A binder at this site on the TF-B3 domain-containing protein from tomato (Solanum lycopersicum) has to meet several kinds of chemistry at once. Aromatic and aliphatic side chains share the surface with charges of both signs and with loop backbone that is open to hydrogen bonding. The binder here is a nanobody (VHH). All structures and outcomes below are predictions, and none rests on a binding measurement.

Target sequence: GRRKAITCKVRNVHDKYGADIFRSGRATQPKNPYFVAKMRAKMRNQLYVPIDVVRDYKLELPPTMIIRDSVGREFETKVNKWSNGTTWLVGGWRNLCRWNLVEKDDRCICEFVRGKCGRVLYLQIQVLYEGSNSHRNNK

Starting nanobody: QVQLAESGGGLVQPGGSLRLSCSASGGIDDLIAEGWYRQAPGKQRELVASIHLESGSYTNYADSVKGRFTISRDNVEKRVYLEMNNLKPEDTAVYYCNAVDEEEEYWGQGTQVTVSS

Folding the sequences together gives this model.
């Protein structure tokens, strides 16, 4: 079937990796603009920000953006825009991944928290662990 | 590993048209964007057009080619095309197919486009 606009509760263009997460109740679908990233094989120095999220929600990303993990730790990232129009967060992303023990196939729910004027204040990150390592899943 | 192969370059008179094609193989299901770059002798490689593979066919064009060039993709055959119309001598360059995933950039070997009377 054809992809649809974001009126669908569990499926939309910005939720490539999140539909089963929200449908199963593993996490609550964010009310703010968001995307779900799936961690690839190795250490990551950068996080891709999907272009459809930026364009559809008309996000204005500052040159330096704070990312925040689920326990409130903040990490500073630089927003790099390539000539082809792709946008990447670099710098503090690797540190957030290390502090949160992120591994391959884990998924990150990345929610853009905005102020009253619509400017992005920070990116809220919730890690969903896909492995069976109980150390990483403890409270 | 993604592998890219270009075709369709050649010699054309000003005002003419060419269609470039790029086939992609390998781990292509994870690509986020594809596109075309060009490099004239003595100049830096520059973006010509890009197409993003997420929902909604977001495209991006260099100002110098807007209205004359069109990028498109056949998602079944995994081919990206650049339709070049009203070609000018300044479009003369080697054109490179490009693809991007979340880890790496991939490049084709290039195809020569020459616009000359």
């Amino acid at each position: 079937g054809r992809r649809k606009a974001i009126t669908c509760k569990v499926r939309n263009v910005h939720d490539k990796y999140g539909a089963d997460i929200f449908r199963s109740g593993r996490a609550t679908q964010p009310k703010n603009p968001y995307f779900v990233a799936k961690m690839r094989a190795k250490m990551r120095n950068q996080l891709y920000v999907p272009i459809d999220v930026v364009r559809d929600y008309k996000l204005e990303l500052p040159p330096t953006m704070i990312i925040r993990d689920s326990v409130g730790r903040e990490f500073e990232t630089k927003v790099n825009k390539w000539s082809n129009g792709t946008t990447w967060l670099v710098g503090g992303w690797r540190n957030l991944c290390r502090w949160n023990l992120v591994e391959k196939d884990d998924r990150c729910i990345c929610e853009f928290v905005r102020g009253k004027c619509g400017r992005v204040l920070y990116l809220q990150i919730q890690v969903l662990y896909e492995g069976s390592n109980s150390h990483r899943n403890n409270k | 590993q993604v592998q890219l192969a270009e075709s369709g370059g050649g010699l054309v008179q000003p005002g003419g048209s060419l269609r470039l094609s790029c086939s992609a193989s390998g781990g292509i299901d994870d690509l986020i964007a594809e596109g075309w770059y060009r490099q004239a002798p003595g100049k830096q490689r520059e973006l010509v057009a890009s197409i993003h593979l997420e929902s909604g066919s977001y495209t991006n064009y260099a100002d110098s080619v807007k209205g004359r060039f069109t990028i498109s993709r056949d998602n079944v055959e995994k081919r990206v095309y650049l339709e070049m119309n009203n070609l000018k001598p300044e479009d003369t360059a080697v054109y490179y197919c490009n693809a991007v995933d979340e880890e790496e950039e991939y490049w084709g070997q290039g195809t020569q486009v020459t616009v000359s009377s």

Residues are numbered sequentially along each chain, with no antibody numbering scheme. In the starting design, the binder's CDR1 meets target R40, Y48 and W88, its CDR2 covers the region around target I51 and N84, and its acidic CDR3 reaches target R40, R44, Y48, W82 and W88. Framework residues lie against target S83 and N84. Each step is made on the current lead, initially this design, and compared with it.

## Step 1: E54T, S55H and E103R

With E54T, S55H and E103R together, predicted binding is much weaker. In the lead, binder E54 hydrogen-bonds to target Y48 and the I51 backbone, binder S55 hydrogen-bonds to target D52, and binder E103 rests against target R40. The variant cannot be placed reliably, so its contacts are unknown. An arginine beside target R40 may be repelled, but no single substitution can be blamed.

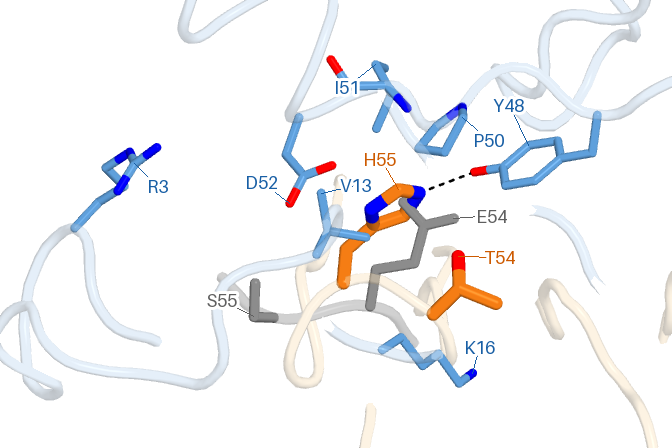
S55H and E54T near target Y48, P50, I51 and D52, with old side chains in gray, new ones in orange and target residues in blue. Throughout, dashed lines are the polar contacts of just the one model drawn; the description keeps to bonds found in a majority of the models.

## Step 2: I32Y and E54I

The design carrying I32Y and E54I ranks far lower than the lead. Binder Y32 still touches target Y48 and W88 and also reaches R40. Binder I54 stays against target Y48 but cannot make the glutamate's hydrogen bonds, and binder E102 loses contact with that tyrosine. Either the added bulk at 32 or the lost polar contacts at 54 could be responsible.

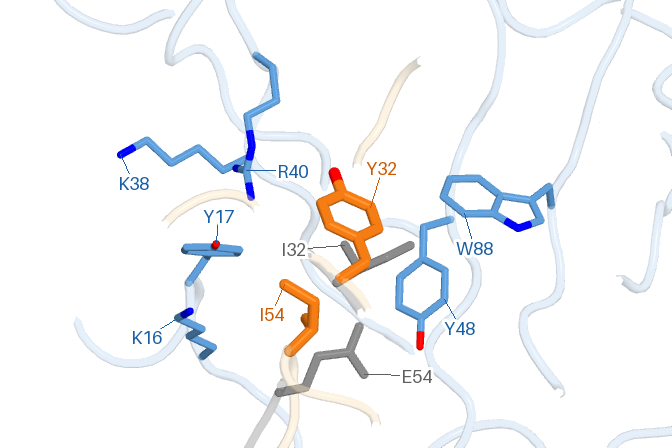
E54I and I32Y near target R40, Y48 and W88, with the old binder overlaid on the new pose.

## Step 3: Y58H

Y58H leaves predicted affinity about the same and is not kept. The binder's tyrosine lies across target I51, D52 and R55, on a helix. Histidine gives up D52, holds the others and adds a hydrogen bond to R55. Elsewhere, binder N60 and E103 gain hydrogen bonds to the target backbone, so extra hydrogen bonds in a model need not mean a higher rank.

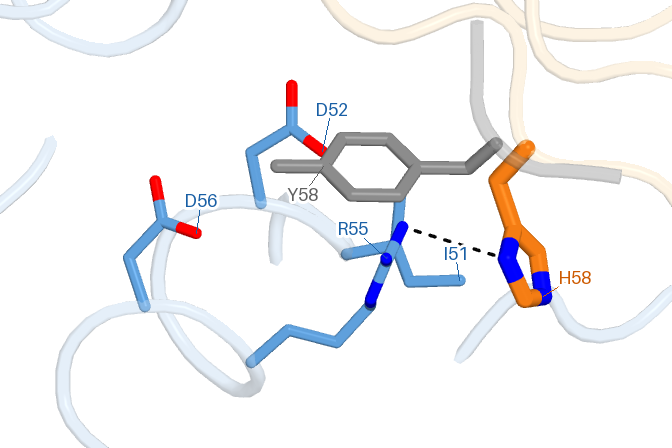
Y58H beside target I51, D52, R55 and D56.

## Step 4: S50L

Predicted affinity decreases sharply with S50L. Binder S50 sits against target N84 and hydrogen-bonds to its backbone. Leucine removes the hydroxyl and adds a branched hydrocarbon, and no dependable model of the complex results. The position probably needs a small side chain, the hydrogen bond, or both.

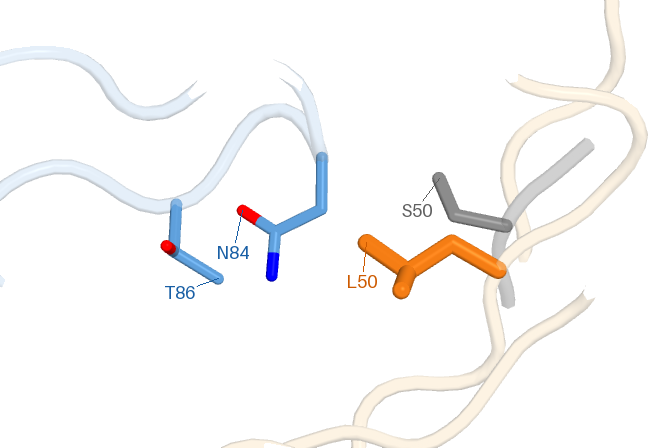
S50L beside target N84 and T86.

## Step 5: Y58F and E103D

Combining Y58F with E103D scores about level with the starting design, which remains the lead. Binder F58 keeps target I51 and R55 while losing D52, suggesting that the ring matters more than its hydroxyl. Binder 103 exchanges contact with target R40 for a salt bridge to R44. The substitutions may each be neutral, or their effects may cancel.

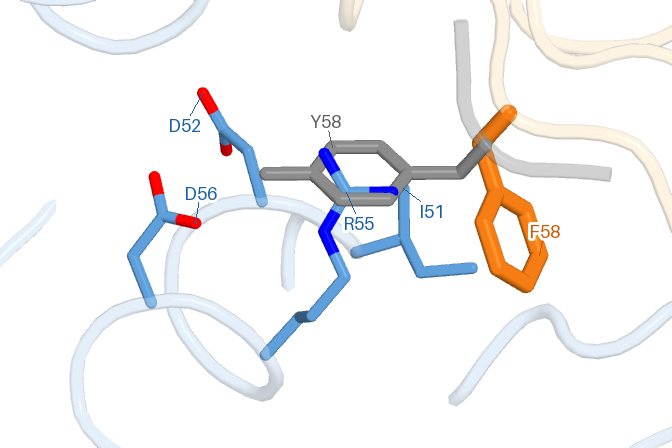
Y58F with target I51, D52, R55 and D56.

## Step 6: L53Q and E54D

L53Q and E54D make predicted binding stronger, and this variant becomes the current lead. Binder 53 has no consistent target contact as either residue. Binder E54 hydrogen-bonds to target Y48 and I51 but holds its negative charge close to target D52. The shorter D54 gives up those bonds, lies against target I51 and D52, and forms a salt bridge with R55. Better charge pairing is a plausible explanation, although a contribution from Q53 cannot be excluded.

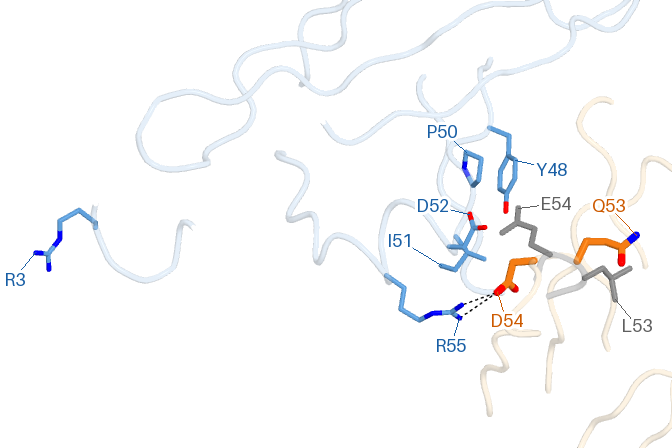
E54D and L53Q near target Y48, I51, D52 and R55.

## Step 7: D30Y and Y58F

The pair D30Y and Y58F scores below the new lead. Binder Y30 still touches target R40, but the aspartate's salt bridge is gone. Binder F58 contacts target I51 and R55, where this lead's tyrosine contacts only I51. Since Y58F is part of a neutral result in step 5, the missing charge at 30 is the likelier cause.

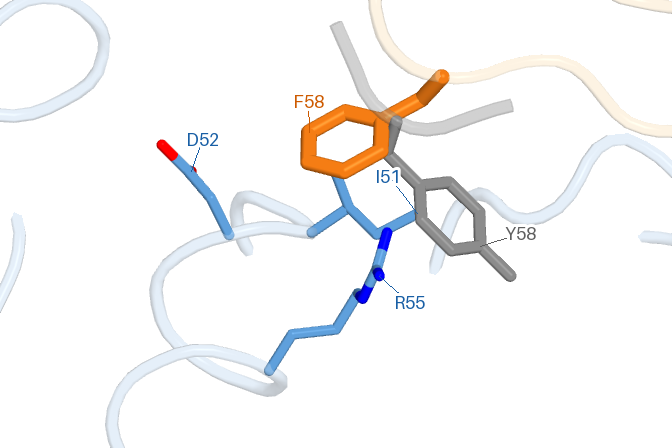
Y58F next to target I51, D52 and R55.

## Step 8: H52Y and D54H

Predicted affinity decreases when H52Y and D54H are made together. Binder H52 nestles against target I51, G85 and T86 and hydrogen-bonds to the N84 backbone. Tyrosine stays on I51 and T86 but bonds to the backbone of G85 and T86. Binder H54 loses the salt bridge to target R55 and only grazes K16. Either change could carry a cost.

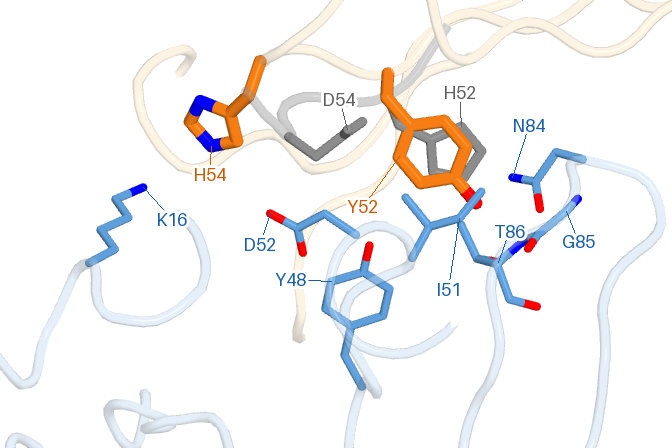
H52Y and D54H among target K16, I51, D52, N84, G85 and T86.

## Step 9: H52Y

On its own, H52Y also ranks lower than the lead. Here the tyrosine keeps the hydrogen bond to the target N84 backbone but no longer packs against G85. Binder S50, D54 and N60 also lose contacts, with target N84, I51 and S83 respectively. The longer, hydroxyl-tipped side chain seems to unsettle the fit of its neighbours.

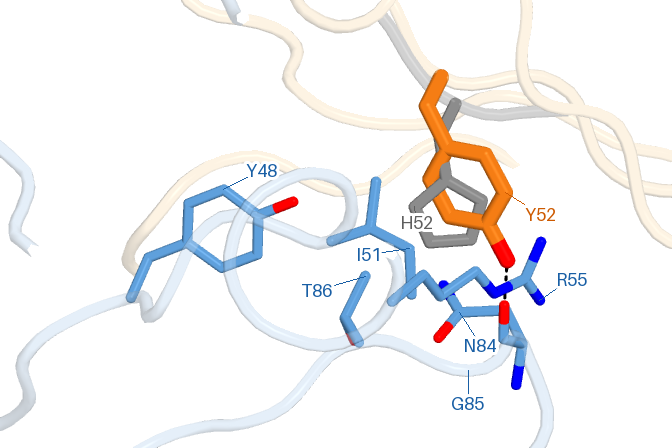
H52Y with target I51, N84, G85 and T86.

## Step 10: D30E and S55T

D30E with S55T gives weaker predicted binding. Binder E30 preserves the salt bridge to target R40 but loses the aspartate's packing against it. Binder S55 has no lasting contact in this lead, and threonine merely brushes target D52. Charge alone may not be enough at 30, though the threonine could share the blame.

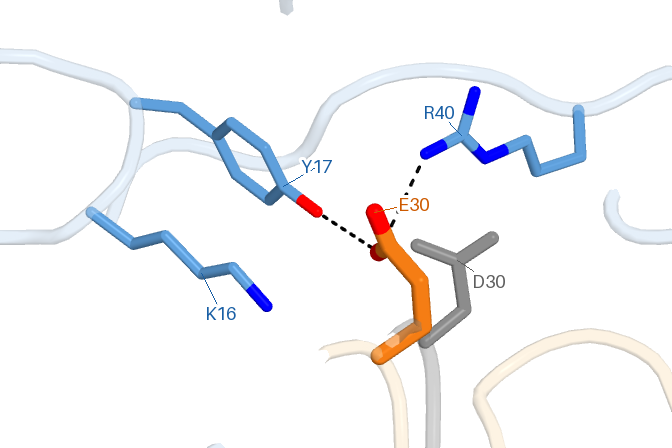
D30E near target K16, Y17 and R40.

## Step 11: D30W, S55Q and E102F

The variant with D30W, S55Q and E102F scores far below the lead. Binder W30 lies against target R40 with no salt bridge, Q55 gains contact with target I51 and D52, and F102 keeps target Y48 but loses M43. Binder H52, D54 and N60 shed contacts too. The result fits a need for aspartate at 30, but the larger side chains may also shift the whole interface.

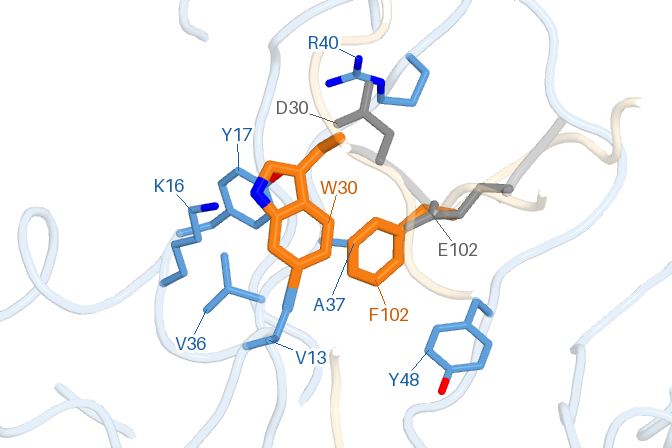
E102F and D30W near target Y17, R40 and Y48.

## Step 12: H52L and V100W

After H52L and V100W, predicted binding is weaker. Binder L52 retains target I51 and T86, losing G85 and the hydrogen bond to N84. Binder V100 touches both target W82 and W88, whereas tryptophan touches only W88. New hydrogen bonds from binder D29, D54 and S55 do not compensate. Poorer packing at either substituted position could explain the decline.

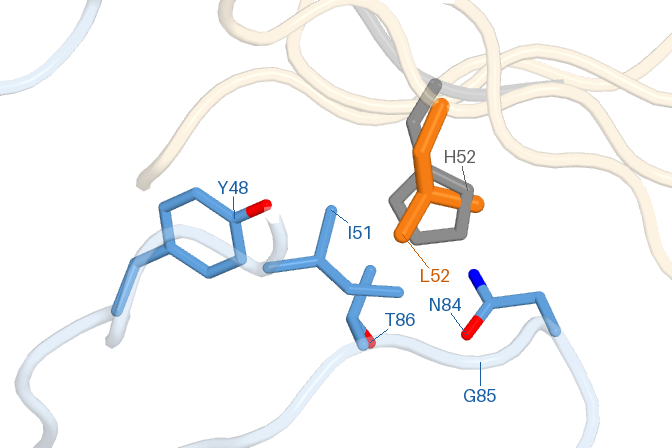
H52L beside target I51, N84, G85 and T86.

## Step 13: D30N and I32L

D30N and I32L bring a large decrease in predicted affinity. Binder N30 has nearly the shape of aspartate but no charge, so its salt bridge to target R40 becomes a hydrogen bond. Binder L32 contacts target Y48 and W88 just as isoleucine does. The lost charge is the more visible cause, yet both variants that replace I32 fall far behind, so its exact shape may matter too.

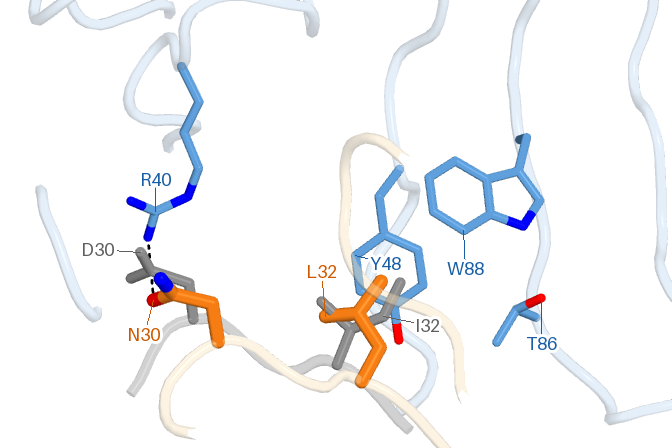
I32L and D30N with target R40, Y48, T86 and W88.

## Step 14: H52F, D101T and E104D

With H52F, D101T and E104D, the design ranks higher and becomes the current lead. Binder F52 loses the hydrogen bond to target N84 but keeps packing against I51, G85 and T86. Tyrosine and leucine both lose the G85 packing, which suggests that a flat ring without a hydroxyl fits best. Binder 101 only skims target W88 before and after. Binder D104 forms a salt bridge to target K42, where glutamate has no regular partner, and binder D54 picks up target V13. The ring and the new charge pair are both candidates for the gain, and neither is tested alone.

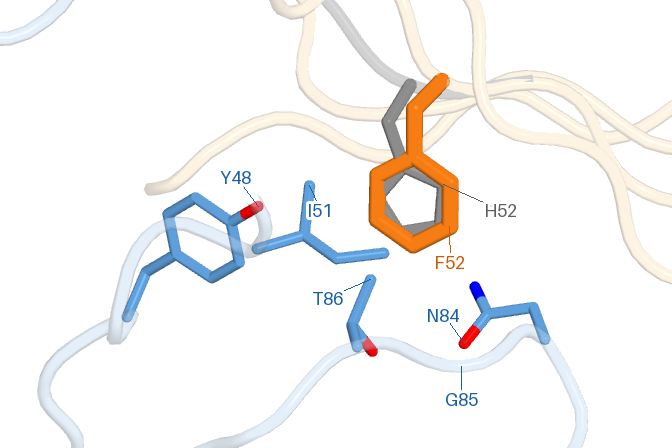
H52F among target Y48, I51, N84, G85 and T86.

## Step 15: Q53W and T101D

Predicted binding is essentially unchanged by Q53W and T101D, so the lead keeps Q53 and T101. Even tryptophan finds no stable target contact at binder 53, and binder 101 remains at the fringe of target W88. Because restoring D101 has no evident cost here, D101T probably contributes little in step 14.

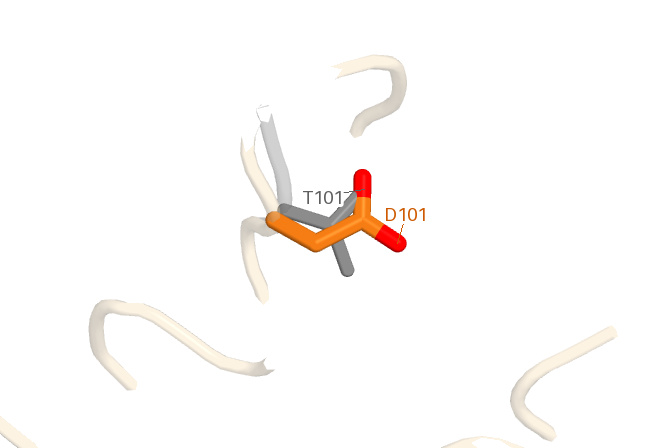
T101D, with no target residue near enough to be drawn.

## Step 16: S50A, D54E and Y58K

Together, S50A, D54E and Y58K score below the lead. Binder A50 still touches target N84 but cannot hydrogen-bond to it through its side chain. Binder 54 moves from target V13 back to hydrogen bonds with Y48 and the I51 backbone, again close to the like charge of D52. Binder K58 gains a salt bridge to target D52 and keeps R55, but leaves I51. Each substitution has a plausible cost, and these cannot be separated.

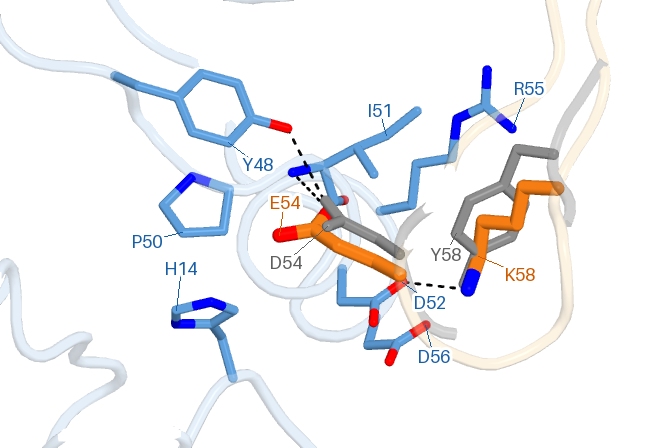
D54E and Y58K near target Y48, P50, I51, D52 and R55.

## Step 17: E102V

E102V increases predicted affinity and is carried forward. In the lead, binder E102 makes only glancing contact with target K38, R40, R44, Y48 and W88. Valine settles against target M43, while binder D30 loses its packing against target R40 but keeps the salt bridge. A compact nonpolar group on methionine probably serves better than a carboxylate with no firm partner.

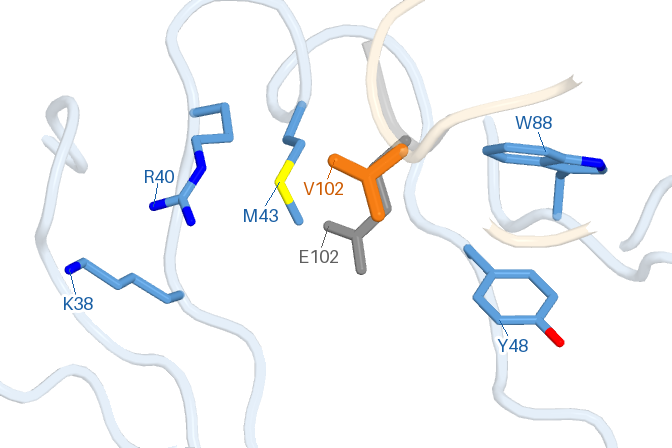
E102V with target K38, R40, M43, Y48 and W88.

## The resulting design

The best design overall is the lead after step 17. It carries H52F, L53Q, E54D, D101T, E102V and E104D, ranks far higher than the start, and has a confidently predicted interface.

Final sequence: QVQLAESGGGLVQPGGSLRLSCSASGGIDDLIAEGWYRQAPGKQRELVASIFQDSGSYTNYADSVKGRFTISRDNVEKRVYLEMNNLKPEDTAVYYCNAVTVEDEYWGQGTQVTVSS

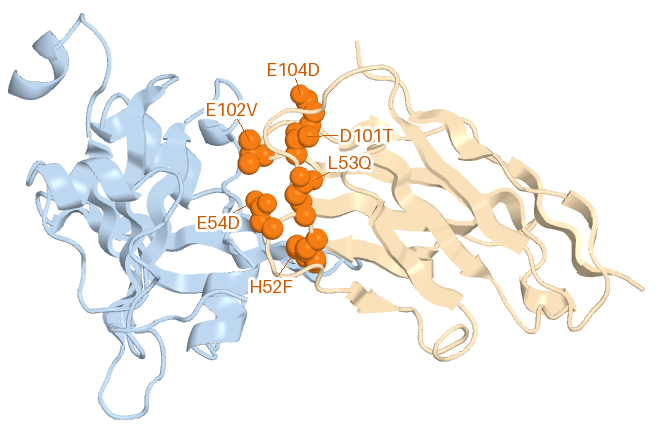
The whole final complex, with the target in pale blue, the binder in pale orange and the side chains that differ from the start as orange spheres.

## What this target wants from a binder

The predictions favor short acidic side chains facing the target's basic loop. Binder D30 pairs with target R40, and every variant that replaces it ranks lower, though each also carries other substitutions. Binder D104 pairs with target K42, while binder E103 hydrogen-bonds to the backbone of target A41 and K42.

On the nonpolar patches, they favor compact branched side chains: binder I32 on target Y48 and W88, V100 on target W82 and W88, and V102 on target M43. Variants that include an aromatic residue at any of these positions score below their leads. Rings suit binder 52, where phenylalanine covers target I51, G85 and T86, and binder 58, where tyrosine, histidine and phenylalanine all appear acceptable against target I51 and R55. A small serine at binder 50 holds target N84, supported by framework L47 and N60. Binder 53 and 101 seem to matter little.

The predictions argue against leucine at binder 50, tyrosine at 52 and, less directly, loss of the charge at 30. At binder 54 they lean toward aspartate over glutamate. Since D54 has no firm contact in the final complex, its value may lie in avoiding the repulsion that glutamate meets at target D52.